# Redesigning a minibinder against a pentapeptide repeat protein

The target is a pentapeptide repeat-containing protein from Burkholderiales, possibly a single domain of it: MLYEGERFETSLRKPAGWNDHIYRYCEFIGIDTEGGNVDSTFIGCTIERCTWYWGLFNCALFVNVKFTDCTFRGTSFAGCKFVECEFVDCHFVKDNLNGVCSFNDNAWYKCTQTRCPGLEAEFLSRPPASRRPVAKYAKGRA

The starting design is an 80-residue helical minibinder: MTLRAALRVLADVVDEGREAIRRAPDRAEAARLAEEILEEAIERVADEESRRAGRRRRVLDPVVANFARFLARLVDRRGR

Folding the sequences together gives this model.
Amino acid sequence: MLYEGERFETSLRKPAGWNDHIYRYCEFIGIDTEGGNVDSTFIGCTIERCTWYWGLFNCALFVNVKFTDCTFRGTSFAGCKFVECEFVDCHFVKDNLNGVCSFNDNAWYKCTQTRCPGLEAEFLSRPPASRRPVAKYAKGRA
Amino acid sequence: MTLRAALRVLADVVDEGREAIRRAPDRAEAARLAEEILEEAIERVADEESRRAGRRRRVLDPVVANFARFLARLVDRRGR
């Protein structure tokens, strides 16, 4: 489902949810999520004062999204793409059993962060080596 | 099966188990159910991951660990 220019405070109201939707120019404010999956596409959204505890960001797409004052506790980010996103005052922290946030197979394009403890290393790490296009480059010389 | 699909199956199996843990008659049964839910989720994903096991295991292992802690929290909360 496509949502445009919507404002979600405190909770996502059905049929809205973190899965299987496209959100354009939406605002998400003060929403606390425990467990579950996030695989929607977010374009030009703002996400403010939201918390995920044991969430899974699963191949989600974020384009021109600003995260402000969000907290991620023991949350996994796998296969996500962040394009021209900004993270400000976000915290990536352990859960109460000392489980850390995990980041695997994500891509970061023109993203920035300011005061986001736990995220700095992700911006400094190089992407895993891409599989080379087999033979095509060698044959075509680009 | 794609990584997205595998991770979605894992998350869905865990999410479907929330109510069973909540309704368990006691803490010991809730803990047993949590273990069974996690094992089922892993098995479902393993059955669908036939070829790219190495890379996908690196992604799946941390996610499985996070969901194991989530299920432990659900068991603990029920027991209060």
């Amino acid at each position: 489902m496509l949502y445009e220019g919507e404002r979600f405070e405190t909770s996502l109201r059905k049929p809205a949810g973190w899965n299987d939707h496209i959100y354009r120019y939406c605002e998400f404010i003060g929403i606390d999520t425990e467990g579950g999956n996030v695989d929607s596409t977010f374009i030009g959204c703002t996400i403010e004062r939201c918390t995920w505890y044991w969430g899974l960001f699963n191949c989600a797409l974020f384009v021109n999204v600003k995260f402000t004052d969000c907290t991620f506790r023991g949350t996994s980010f796998a296969g996500c793409k962040f394009v021209e996103c900004e993270f400000v005052d976000c915290h990536f922290v352990k859960d109460n059993l000392n489980g850390v946030c995990s980041f695997n197979d994500n891509a970061w394009y023109k993203c920035t962060q300011t005061r986001c403890p736990g995220l700095e290393a992700e911006f400094l790490s190089r992407p895993p080596a891409s599989r080379r296009p087999v033979a095509k480059y060698a044959k075509g010389r680009a | 099966m794609t990584l997205r699909a595998a991770l979605r199956v894992l998350a869905d199996v865990v999410d479907e188990g929330r109510e069973a843990i909540r309704r368990a008659p006691d803490r010991a049964e809730a803990a047993r159910l949590a273990e069974e839910i996690l094992e089922e989720a892993i098995e479902r994903v393993a059955d669908e991951e036939s070829r790219r096991a190495g890379r996908r295991r690196r992604v799946l292992d941390p996610v499985v660990a996070n969901f194991a802690r989530f299920l432990a929290r659900l068991v603990d909360r029920r027991g209060r």

The target site spans strands and loops. It includes acidic residues (D20, E34, D39, D95, D105), hydrophobic ones (W54, L56, L97), polar ones such as N37, N58 and S76, and several glycines.

All structures and effects on binding described here are computed, not measured. Each round makes substitutions in the template, the best design so far, and only a higher-ranking variant replaces it.

## Round 1: L7->F and R8->N

This pair ranks lower than the starting design. It enlarges a hydrophobic side chain and removes a positive charge on helix 1, but neither design docks reliably, so contacts cannot explain the drop.

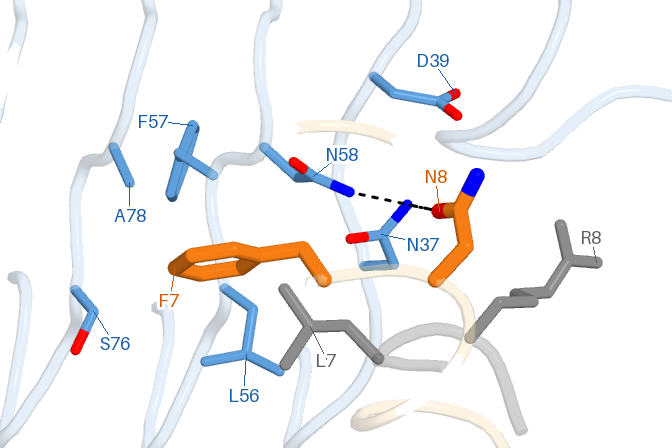
L7->F and R8->N, with old side chains gray, new ones orange, and target residues including N37, D39 and N58 blue. Only one of the repeated predictions is pictured each time, with dashes for its possible hydrogen bonds; some don't hold up in repeat predictions, and the text doesn't count them.

## Round 2: R22->E

Predicted binding is essentially unchanged. Reversing this charge on helix 1 leaves the binder's placement uncertain, and the starting design remains the template.

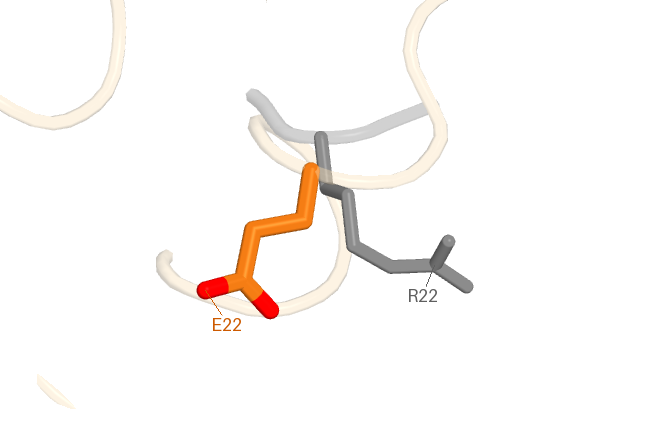
R22->E, with no target residue near enough to draw.

## Round 3: R73->S

Predicted binding is stronger, and S73 enters the template. The binder now adopts a definite position, with S73 on helix 3 resting against target W54. A small side chain may let the helix approach the tryptophan ring where the long arginine did not.

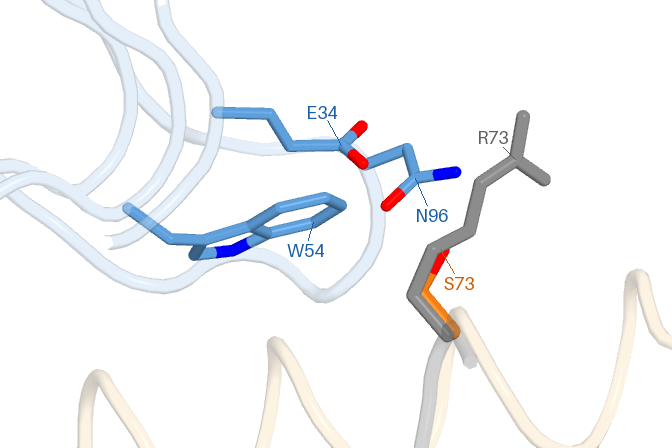
R73->S beside target E34, W54 and N96.

## Round 4: L3->P and F67->L

The variant ranks far lower and no longer docks convincingly. In the template, L3 only grazes target N58 and D105, while F67 lies against target L56. Proline could disturb the start of helix 1, and leucine could cover L56 less fully than an aromatic ring does.

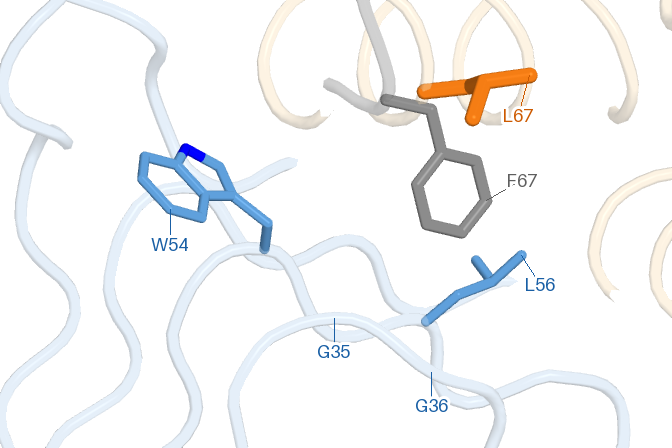
F67->L with target G35, G36, W54 and L56.

## Round 5: R4->K and R22->E

Together these weaken predicted binding. Binder K4 keeps the arginine's packing against target D39 and C59 and its backbone hydrogen bond to N58, but loses the salt bridge to D39. Position 22 makes no lasting contact either way. Elsewhere, binder R18, R55 and S73 gain polar links to target E34, D105 and N96, respectively, so added contacts do not guarantee a better rank.

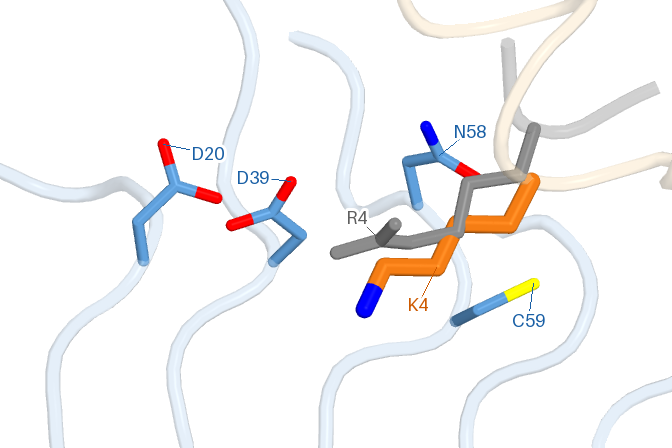
R4->K near target D20, D39, N58 and C59.

## Round 6: P62->L and S73->W

Predicted binding is much weaker, with no reliable placement. Template P62 merely brushes target S76, S102 and N104, although it may shape helix 3. Tryptophan at 73 could crowd target W54, as suspected for arginine, but the two substitutions cannot be separated.

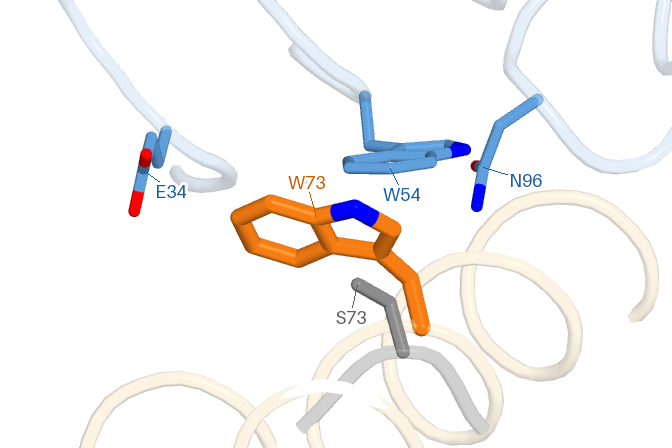
S73->W alongside target E34, W54 and N96.

## Round 7: R8->Q and N66->F

This design falls far below the template and loses its defined position. Template R8 forms salt bridges with target D20 and D39, which neutral glutamine cannot replace. Template N66 hydrogen-bonds to target S76 and the G74 backbone, whereas phenylalanine brings bulk and no polar group. Either change could be responsible.

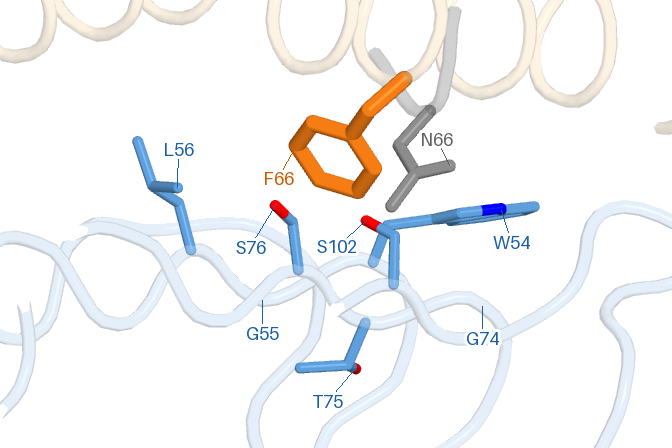
N66->F among target residues including W54, G74 and S76.

## Round 8: R4->K and V9->E

The pair ranks higher, and both substitutions are kept. Binder K4 again gives up the salt bridge to target D39, and binder R18 and R55 again pair with target E34 and D105. Binder V59 loses contact with target N104.

Round 5 shares this template and K4, so the difference lies in placing glutamate at 9 instead of 22. Neither position steadily touches the target, which suggests an indirect effect, perhaps on helix 1 itself.

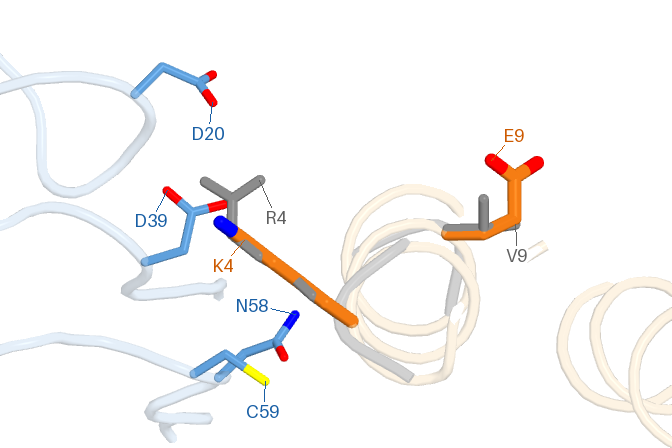
R4->K and V9->E, with target D20, D39, N58 and C59.

## Round 9: K4->R and N66->V

The ranking hardly moves, so the template stays. Binder R4 regains its salt bridge to target D39 and hydrogen-bonds to that residue's backbone. Binder V66 trades the asparagine's hydrogen bonds for packing against target W54. Binder L7 and R18 lose their links to target L56 and E34, so gains and losses may cancel.

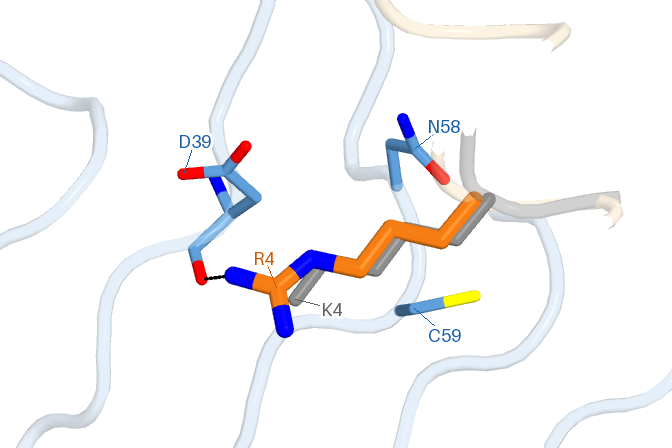
K4->R beside target D39, N58 and C59.

## Round 10: D61->L and N66->V

Predicted binding strengthens, making this the new template. Binder V66 again meets target W54, a reasonable partner for a compact hydrophobic side chain, and binder V59 settles against target D105. The same L7 and R18 contacts disappear as in round 9.

Since V66 brought no net gain there, the advantage may come from adding L61 or retaining K4. Position 61 has no persistent target contact to explain it.

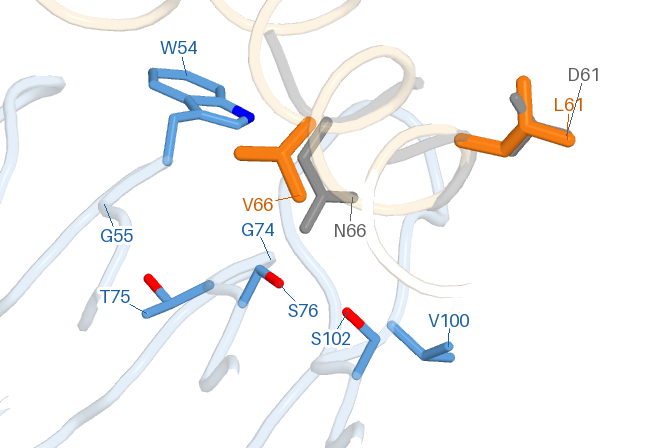
N66->V and D61->L, with target residues including W54, G74 and S76.

## Round 11: L7->E and R58->P

A large drop in rank follows. The binder shifts: E7 touches target C59 as well as N58, binder K4 loses its hold on target D39 and N58, and binder R8 leaves target N19. Glutamate may be repelled by nearby D39. Binder position 58 still only skims target N104, but proline could distort helix 3.

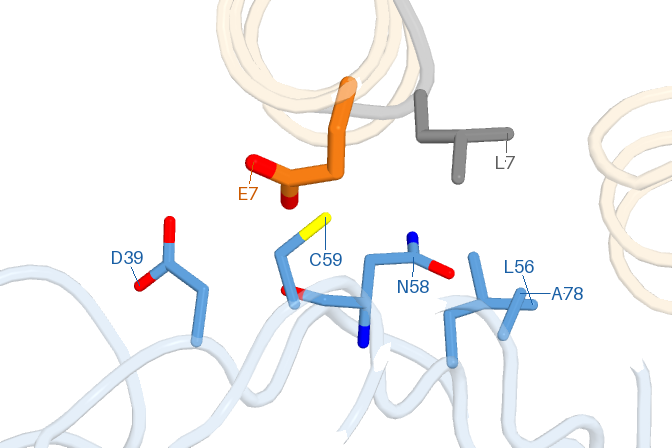
L7->E near target D39, L56, N58, C59 and A78.

## Round 12: R55->A and R69->W

Predicted binding weakens sharply, and docking becomes uncertain. Template R55 has only glancing contact with target D105, while R69 forms a salt bridge with target D95 and lies along L97 and G99. Tryptophan lacks arginine's charge and flexible reach, making it the likelier cause, though it is not tested alone.

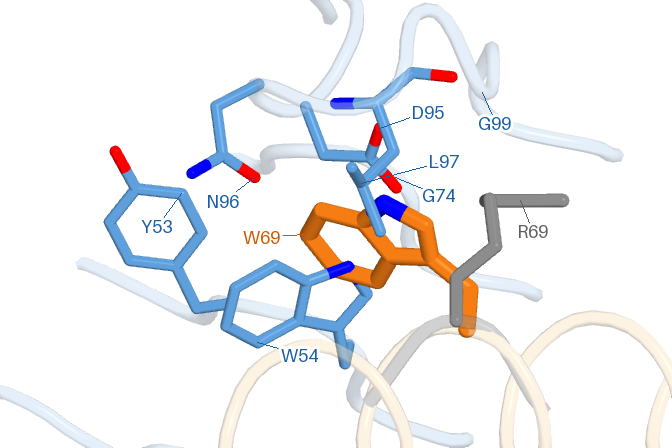
R69->W laid onto the template's pose, with target residues including D95, L97 and G99.

## Round 13: K4->R and F67->L

This combination ranks much lower, without a dependable pose. R4 was compatible with docking in earlier designs, whereas both variants carrying L67 lose their placement. That points to the contact between binder F67 and target L56, without proving its role.

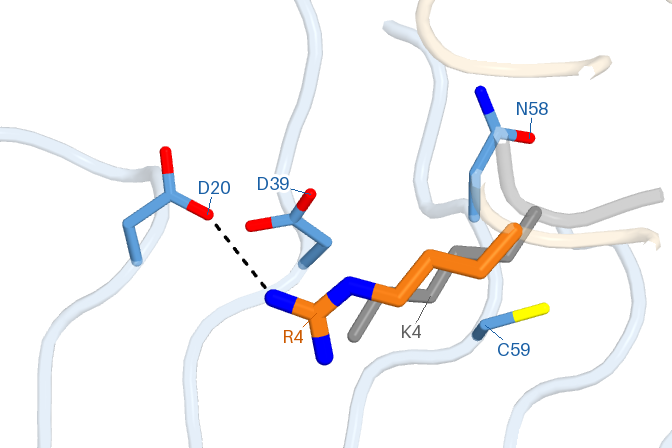
K4->R with target D20, D39, N58 and C59.

## Round 14: R55->K and F70->I

The result is far weaker predicted binding and no clear docking position. Lysine preserves the charge at 55. Isoleucine removes the flat ring that template F70 lays against target E34, G35 and W54. Glycine leaves the backbone exposed, a surface that plausibly suits a ring better than a branched side chain.

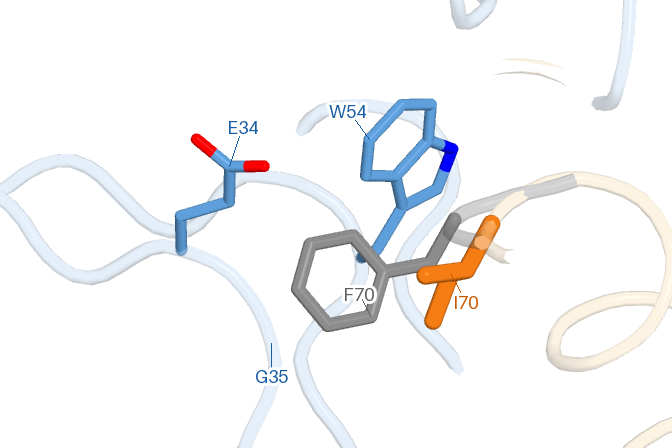
F70->I beside target E34, G35 and W54.

## Round 15: R69->V and F70->A

The rank falls steeply, and the binder cannot be placed with confidence. Valine cannot form a salt bridge with target D95, and alanine offers little surface to target W54. This agrees with rounds 12 and 14 but does not apportion the loss.

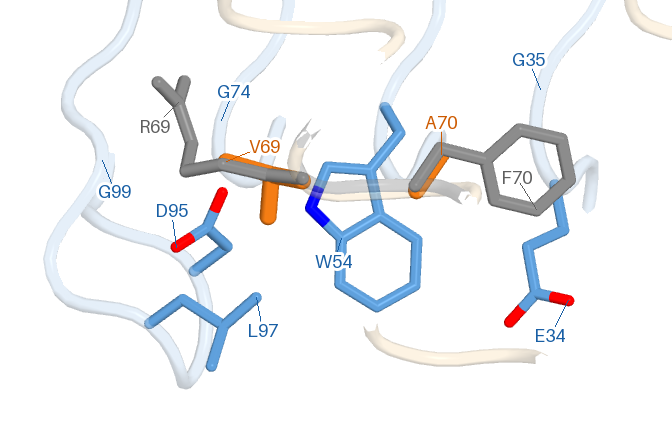
R69->V and F70->A laid onto the template's pose, with target residues including E34, W54 and D95.

## Round 16: A53->P and V66->T

The variant ranks higher and becomes the template. Threonine is shaped like valine but carries a hydroxyl, so binder T66 keeps the packing against target W54 and restores a hydrogen bond to target S76. Binder position 53 makes no steady target contact, though proline may stiffen its loop. Either substitution could contribute.

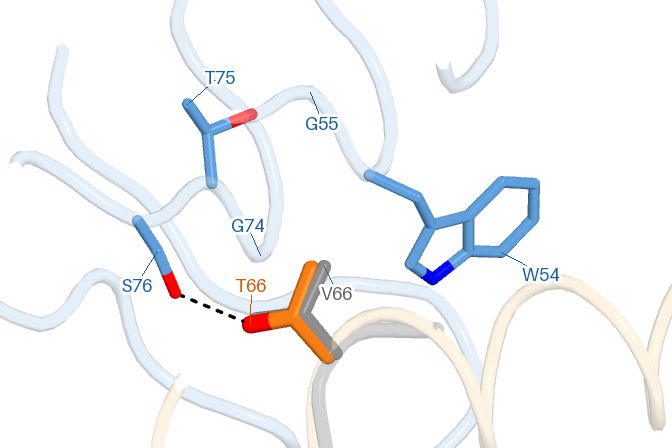
V66->T with target W54, G55, G74, T75 and S76.

## Round 17: R8->Y and V59->R

Predicted binding is far weaker, and the template stands. Binder Y8 only grazes target D39, losing the arginine's salt bridges to D20 and D39 and its packing against N19 and N37. Binder K4 also loses contacts with target D39 and N58. Binder R59 gains a salt bridge to target D105, but binder R58 loses its own, so that exchange probably compensates little.

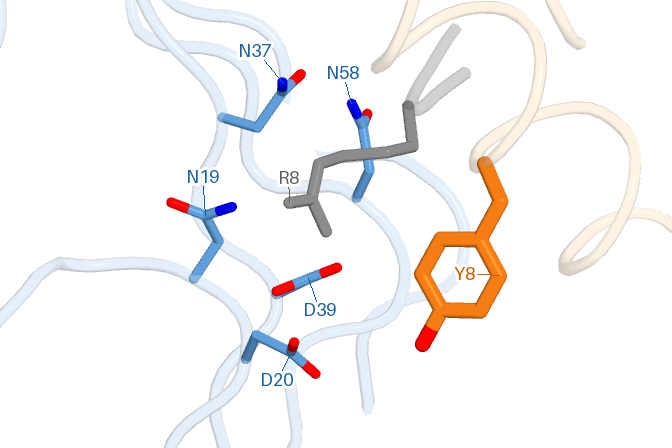
R8->Y near target N19, D20, N37, D39 and N58.

## The final design

The best design comes from round 16. It ranks far above the start, has a confidently predicted interface, and carries R4->K, V9->E, A53->P, D61->L, N66->T and R73->S.

Its sequence is: MTLKAALRELADVVDEGREAIRRAPDRAEAARLAEEILEEAIERVADEESRRPGRRRRVLLPVVATFARFLASLVDRRGR

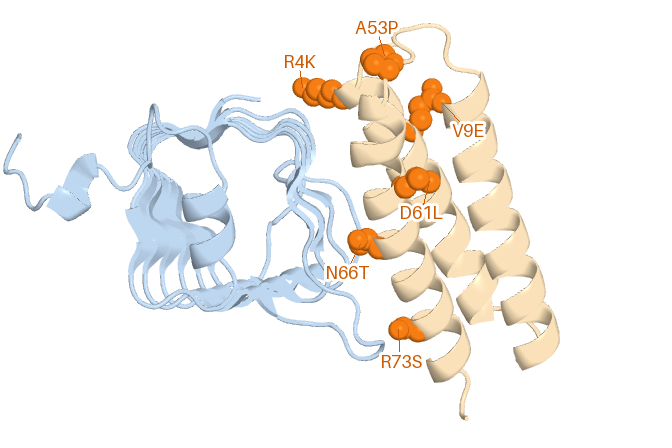
The final complex, with the target pale blue, the binder pale orange and side chains that differ from the start as orange spheres.

## What this target wants from a binder

The predictions favor close packing of helix 3 around target W54 and L56. That means aromatic rings at binder positions 67 and 70, a small residue at 73, and a compact one at 66, where threonine both packs and hydrogen-bonds. Only the benefit of S73 is isolated; the other preferences are inferred from paired substitutions and modelled contacts.

Around this center, they favor positive side chains facing the target's acids, especially binder R8 toward D20 and D39 and binder R69 toward D95. Binder R55 and R58 pair with target D105, and binder R77 with target E34. Position 4 accommodates lysine or arginine.

The changes to avoid, judging by these predictions, are bulk at 66 or 73, smaller side chains at 67 or 70, loss of charge at 8 or 69, an acid at 7, and new prolines within the helices.